Tuning a minibinder against a urease accessory protein

A leucine on a loop, with an alanine and valines on the neighboring strands, marks our site on a urease accessory protein from Pseudonocardia. Beside this hydrophobic patch lies a polar region of arginines, acidic residues and a tyrosine.

The target sequence: MADVIDVLFGCVRVEVGSGHVEVSGHALPPVVLVRAPDAAVRVGVPIGTRDASALALTVDGEPVELRPARGGLTRRSYRVAVRRGADDLLFTPSSPTTARLVRGRRYRGDNELGTFERADGSLLPARWSEDVSALGVRVAGLGPLPWEATVGYALAAAFGTGAQFFLGLLLEGSEHVSGPG

The starting binder, 74 residues long: MEEFIERLVDYLGIEDEELREEVKRYVRKILKKYSPAQIVRMIFGTPNGEEEFLEILSKYNKRVLEEIRRRRRR

This is the structural model for those sequences.
């Protein structure tokens, strides 16, 4: 598997096997995501399934709640939620090829930690949110906690990035309204 | 709030007064759900964020997206 050079955390090791993802690095809590060996394998999902009952996620050896949406006809069906105690993360498509990691349960723009992209089987370094100043508004970038970073890399490796379904492409003049828009 | 809306419409390059007022109406609807900070993060703080925002606008009026893309091809 390949190492990723992260701008905040340095070398991050992402190991991907059949039904198995491990993420580790210096001063980062190790994250492990595994698929049950008898689970049916679903084509198009790198870890092999989006069924929460067939997946186990740990952070620093402790179980963490993982709730992938089932993957279907909508962008929302490709989101993945994580809960560690009272802390929430949301991993959700942000473009045809990218996904965003969000602190909390819902994307509000100002709670985005960063974006991930997996291209041709390779996981690119995360683009963590930076300060943005535009249109007379200043928005400070969030800093990911170490566990949020390693979980982000694990989710990007296990579920891929940018899962787009364009149901509206079949119907010209698409009046489909989804998400916050 | 009106200053933000004016700046956003200026940024999008919309000069036709009728179209500007139509887009401002849709932006005001969006501002019922999102703050200016959230919109700025969406457009400027993510890859392809501007295109995603334009797609949202196009669901209200396809002419907006066509006009903006026409100007951007230059």
């Amino acid at each position: 598997m390949a190492d990723v050079i992260d701008v905040l955390f340095g070398c991050v090791r992402v190991e991907v096997g059949s039904g198995h993802v491990e993420v580790s690095g210096h001063a980062l809590p190790p994250v492990v995501l595994v698929r049950a060996p008898d689970a049916a394998v679903r084509v198009g999902v790198p870890i092999g399934t989006r069924d929460a009952s067939a997946l186990a996620l740990t952070v620093d050896g402790e179980p963490v709640e993982l709730r992938p949406a089932r993957g279907g006809l909508t962008r929302r069906s490709y989101r993945v939620a994580v809960r560690r105690g009272a802390d929430d993360l949301l991993f959700t498509p942000s473009s045809p090829t990218t996904a965003r990691l969000v602190r909390g349960r819902r994307y509000r723009g100002d709670n985005e930690l960063g974006t991930f992209e997996r291209a041709d089987g390779s996981l690119l370094p995360a683009r963590w949110s930076e300060d943005v100043s535009a249109l007379g508004v200043r928005v400070a970038g969030l800093g990911p906690l170490p566990w949020e970073a390693t979980v982000g890399y694990a989710l990007a490796a296990a579920f891929g990035t940018g899962a787009q379904f364009f149901l509206g492409l079949l119907l010209e003049g698409s009046e489909h309204v989804s998400g916050p828009g | 709030m009106e200053e933000f809306i004016e700046r956003l419409v200026d940024y999008l390059g919309i000069e036709d007064e009728e179209l500007r007022e139509e887009v401002k109406r849709y932006v005001r609807k969006i501002l019922k759900k999102y703050s200016p900070a959230q919109i700025v993060r969406m457009i400027f703080g993510t890859p392809n964020g501007e295109e995603e925002f334009l797609e949202i606008l196009s669901k209200y009026n396809k002419r907006v997206l066509e006009e903006i893309r026409r100007r951007r091809r230059r």

All structures and binding effects here come from computation, with none measured in the lab. At the start, the binder's first and third helices meet around target L135, while its fourth helix forms a salt bridge to target R100. Each mutant is compared with the parent sequence, meaning the best design so far. Substitutions always refer to the binder.

Problem: What does R7->I do in the first helix?

Solution: Predicted affinity decreases. R7 lies against target L135 and hydrogen bonds to its backbone. Isoleucine cannot make that bond, and the mutant has no reliable binding pose, so the cause remains uncertain. R7 stays.

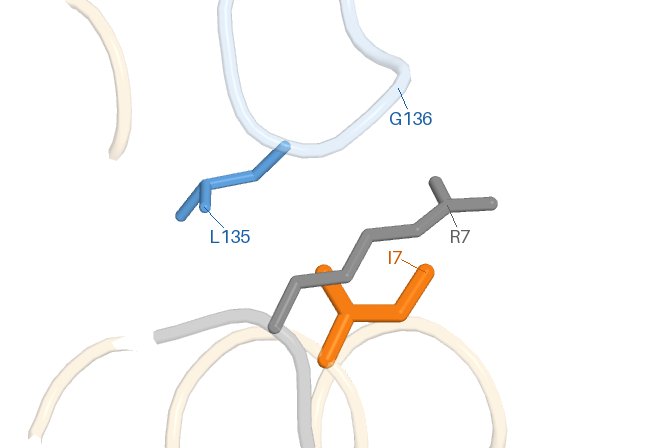
R7->I near target L135 and G136, with the old side chain gray, the new one orange and target residues blue. The close-ups each come from a single predicted structure, whose polar contacts are dashed; only those that persist from model to model count as bonds in the text.

Problem: How does M42->I fare in the third helix?

Solution: Predicted affinity is essentially unchanged. Methionine only grazes target Y107, and isoleucine sits more fully against it without a clear benefit. Either hydrophobic side chain seems acceptable, and the parent sequence keeps M42.

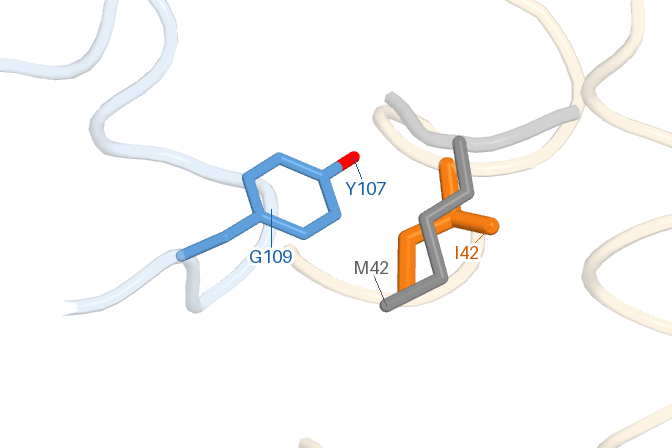
M42->I beside target Y107 and G109.

Problem: What about T46->S, in the loop after the third helix?

Solution: This is expected to help. Threonine only brushes target R100, Y107 and E112, whereas serine hydrogen bonds to R100 and E112. Losing the methyl group may let the hydroxyl settle between these charged partners. Binder R41 also gains a hydrogen bond to the backbone of target V139, and binder M42 reaches target R108. S46 joins the parent sequence.

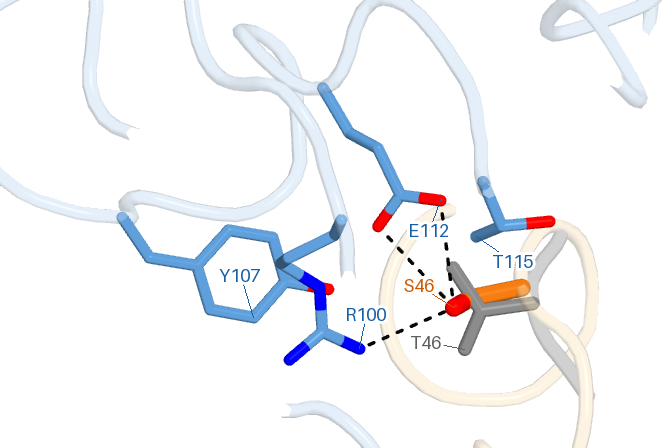
T46->S among target R100, Y107, E112 and T115.

Problem: What follows from L8->V in the first helix?

Solution: The predicted effect is negative. L8 rests against target L135, which the shorter valine scarcely reaches, probably leaving the hydrophobic packing looser. Binder M42 also loses touch with target R108 and G109. We keep L8.

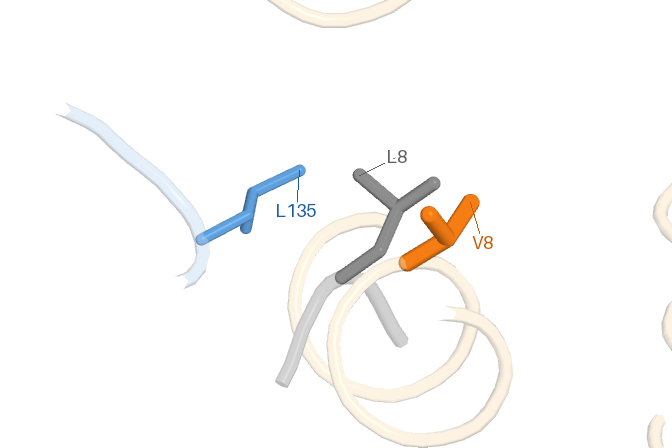
L8->V next to target L135.

Problem: How does Q38->N play out in the third helix?

Solution: The mutant underperforms in silico. Q38 lies along target R108 and D110 and hydrogen bonds to D110. Asparagine has the same amide on a shorter arm, apparently too short for that bond, and only skims R108 and G109. The bond from binder S46 to target R100 disappears too. Q38 remains.

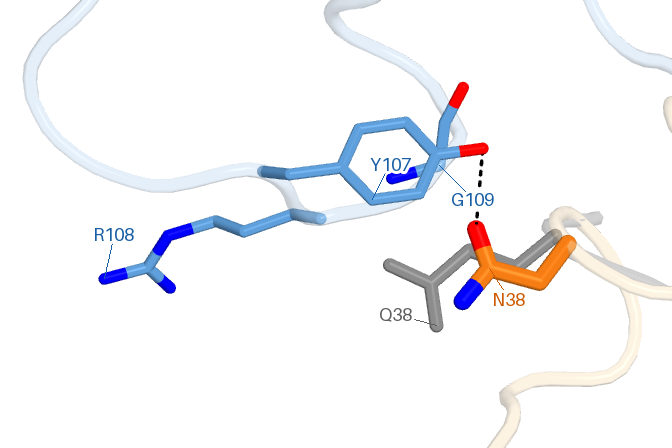
Q38->N near target Y107, R108 and G109, with the old binder laid onto the new pose.

Problem: What happens with L8->R?

Solution: Predicted affinity decreases sharply. Leucine's contact with target L135 gives way to a model with no dependable pose. A charge probably suits this greasy spot poorly, and together with the valine result this suggests a need for both reach and nonpolar character. L8 is retained.

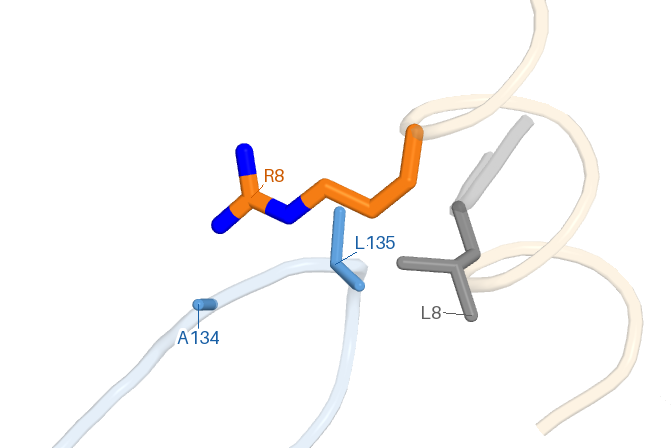
L8->R by target A134 and L135, with the mutant laid onto the earlier design's pose.

Problem: Does K59->H, in the fourth helix, make a difference?

Solution: It is computed to be unfavorable. Neither side chain holds a steady contact with the target. Binder M42 loses target R108 and binder S46 loses its bond to target E112, but the contacts do not reveal why. K59 stays.

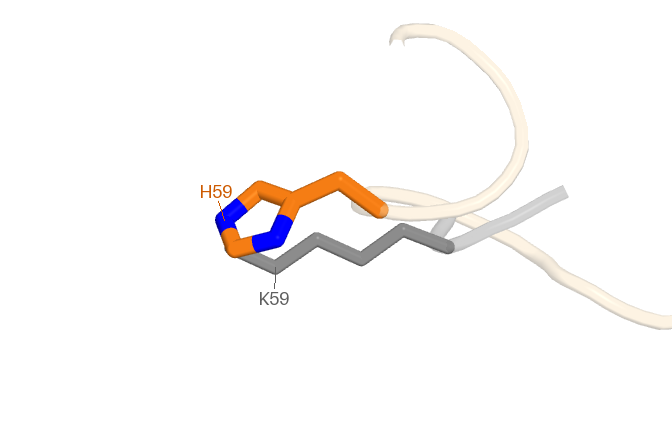
K59->H, with the old binder laid onto the new pose and no target residue close enough to draw.

Problem: What comes of N48->G, in the same loop as S46?

Solution: Predicted affinity increases. Asparagine has only glancing contact with target S95 and T98, as does glycine with S94, S95 and R100. The gains come elsewhere: the backbone of binder K33 hydrogen bonds to target R108, and binder A37 and R41 meet target V139 and V132, respectively. Glycine allows unusual backbone angles, which may help the loop seat the helices. G48 is carried forward alongside S46.

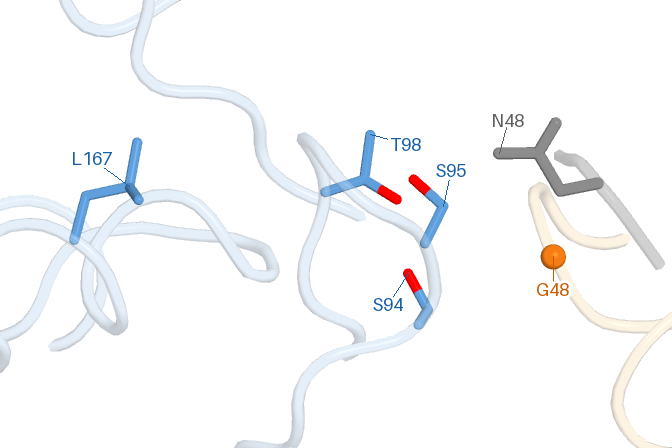
N48->G near target S94, S95 and T98.

Problem: And M42->G?

Solution: This is expected to hurt badly. Methionine now leans on target Y107, while glycine makes no lasting contact. The new K33 and A37 contacts vanish, and binder V40 parts from target L135. Glycine removes hydrophobic bulk and tends to destabilize helices, and either could contribute. We keep M42.

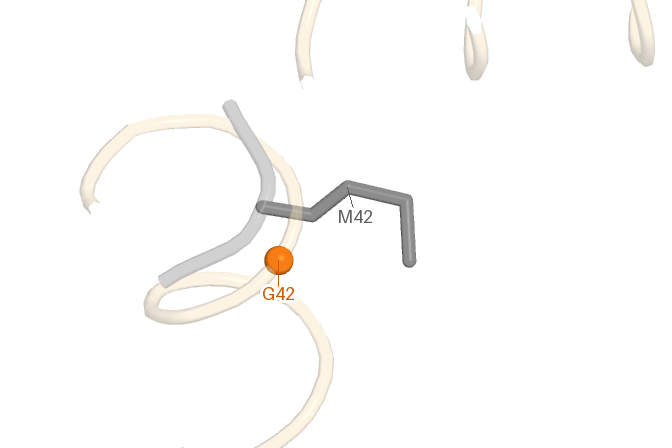
M42->G, with the old binder laid onto the new pose and no target residue within drawing range.

Problem: Where does Q38->R lead?

Solution: Predicted affinity decreases. Arginine hydrogen bonds to the backbone of target Y107 and lies against Y107 and R108, but gives up glutamine's bond to D110. The K33 and A37 contacts go as well. Since both a shorter and a longer side chain miss D110, glutamine's length appears well matched, and it stays.

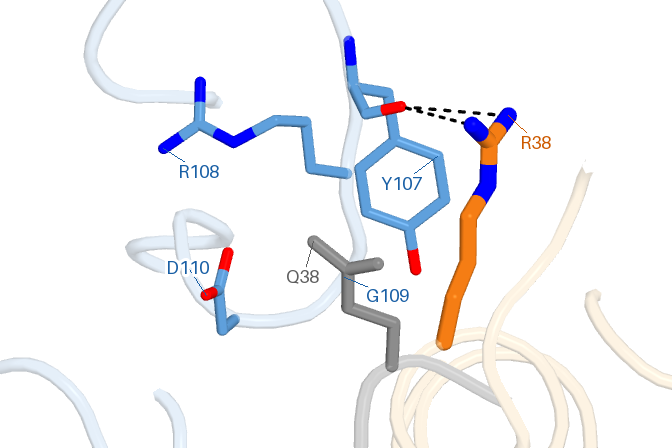
Q38->R alongside target Y107, R108, G109 and D110.

Problem: What is the effect of S46->D?

Solution: The predicted effect is negative. Serine hydrogen bonds to target R100 and E112. Aspartate forms a salt bridge with R100 but brings a negative charge close to E112, and repulsion may outweigh the gain. The binder shifts, making some new contacts while losing the bond from its Q38 to target D110. S46 is kept.

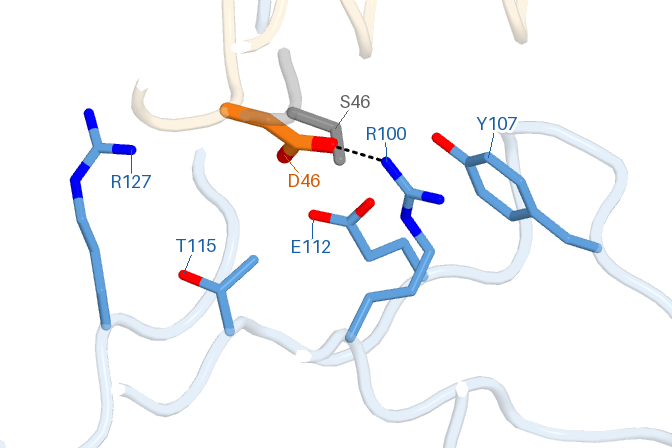
S46->D with target R100, Y107, E112, T115 and R127.

Problem: How does E52->W perform in the fourth helix?

Solution: It is computed to be strongly unfavorable. E52 forms the salt bridge with target R100 and rests on Y107. Tryptophan does neither and lies against target R75 instead, while the K33 and A37 contacts are lost. A bulky, neutral ring seems a poor replacement for the charge pair. E52 remains.

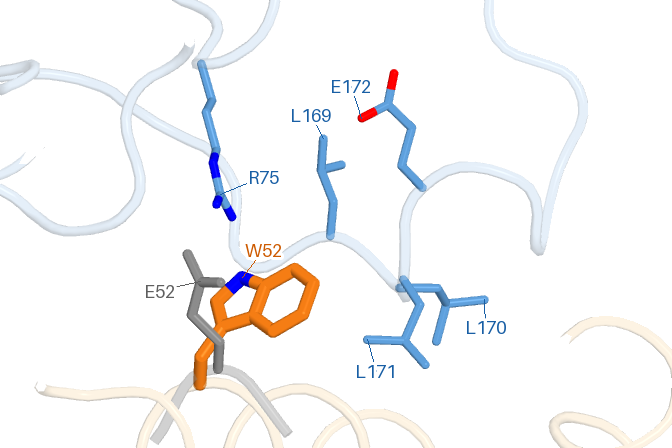
E52->W near target R75 and L169 to E172, with the old binder laid onto the new pose.

Problem: What does M42->R bring?

Solution: The mutant underperforms in silico by a wide margin. Arginine contacts target Y107 just as methionine does, yet the K33 and A37 contacts drop out and binder V40 leaves target A134. A positive charge near target R108 may be to blame. With isoleucine tolerated and glycine not, the position seems to need uncharged bulk. M42 stays.

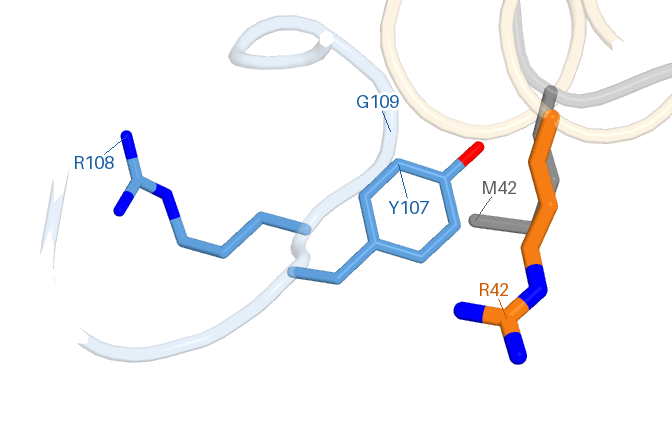
M42->R beside target Y107, R108 and G109.

Problem: What results from V40->L in the third helix?

Solution: Predicted affinity decreases steeply. V40 nestles among target A134, L135, V137 and V139, and leucine keeps these contacts and adds V132. However, binder R41 loses its hold on target V132 and V139. The larger side chain may crowd the patch and displace its neighbor. We retain V40.

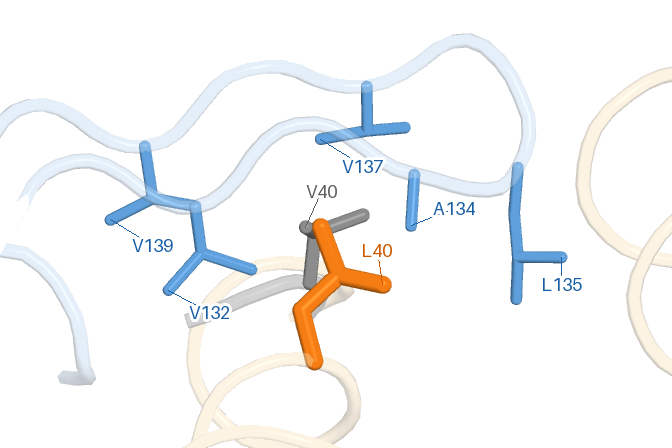
V40->L among target V132, A134, L135, V137 and V139.

Problem: How does R41->S turn out, one position along?

Solution: The predicted effect is positive. R41 touches target G109, D110, V132 and V139 and hydrogen bonds to the backbone of E130, V139 and A140. Serine keeps only G109 and D110, and binder A37 and V40 also lose target V139. These contacts do not explain the gain, though immobilizing a long, charged side chain may cost more than its bonds repay. S41 enters the parent sequence.

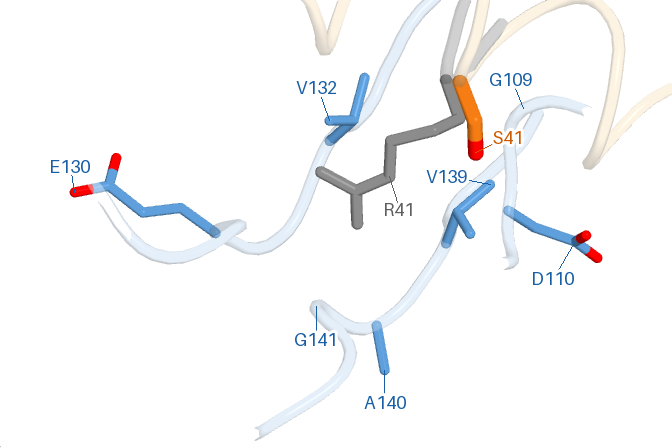
R41->S near target G109, D110, E130, V132, V139 and A140.

The best design overall is T46->S + N48->G + R41->S. It far outperforms the start in silico, and its interface is predicted with confidence.

Its sequence: MEEFIERLVDYLGIEDEELREEVKRYVRKILKKYSPAQIVSMIFGSPGGEEEFLEILSKYNKRVLEEIRRRRRR

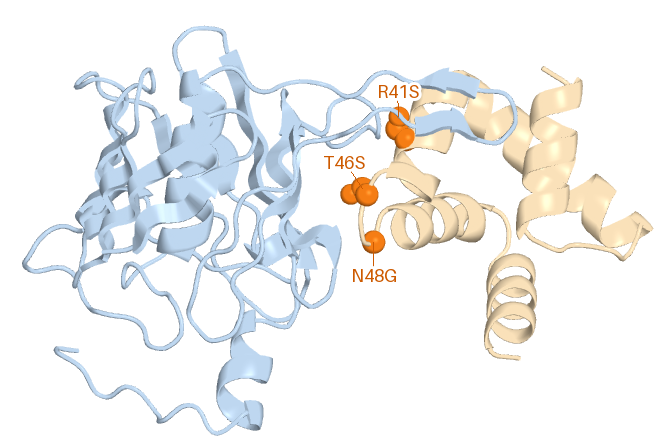
The final complex, with the target pale blue, the binder pale orange and side chains that differ from the start as orange spheres.

So what does this target want? The predictions favor a fitted hydrophobic cluster around target L135, supplied by binder F4, L8, V40 and F44, with R7 alongside. Position 8 does best with leucine and position 40 with compact valine. Target Y107 and R108 are suited by a sizable nonpolar side chain at binder position 42, and target D110 by glutamine at 38.

On the polar side, the models favor serine at 46 to bridge target R100 and E112, and glutamate at 52 to pair with R100. Binder E55 also forms a salt bridge with target R75, though no mutant tests it. Small residues are preferred at 41 and 48, and R7 and K59 are best left in place.

The predictions argue against charge at 8 or 42, glycine at 42, an acid at 46 beside target E112, extra bulk at 40 and trading away the salt bridge at 52. They also caution against judging by contacts alone, since V40->L touches more of the target and is expected to hurt, while R41->S touches less and is expected to help.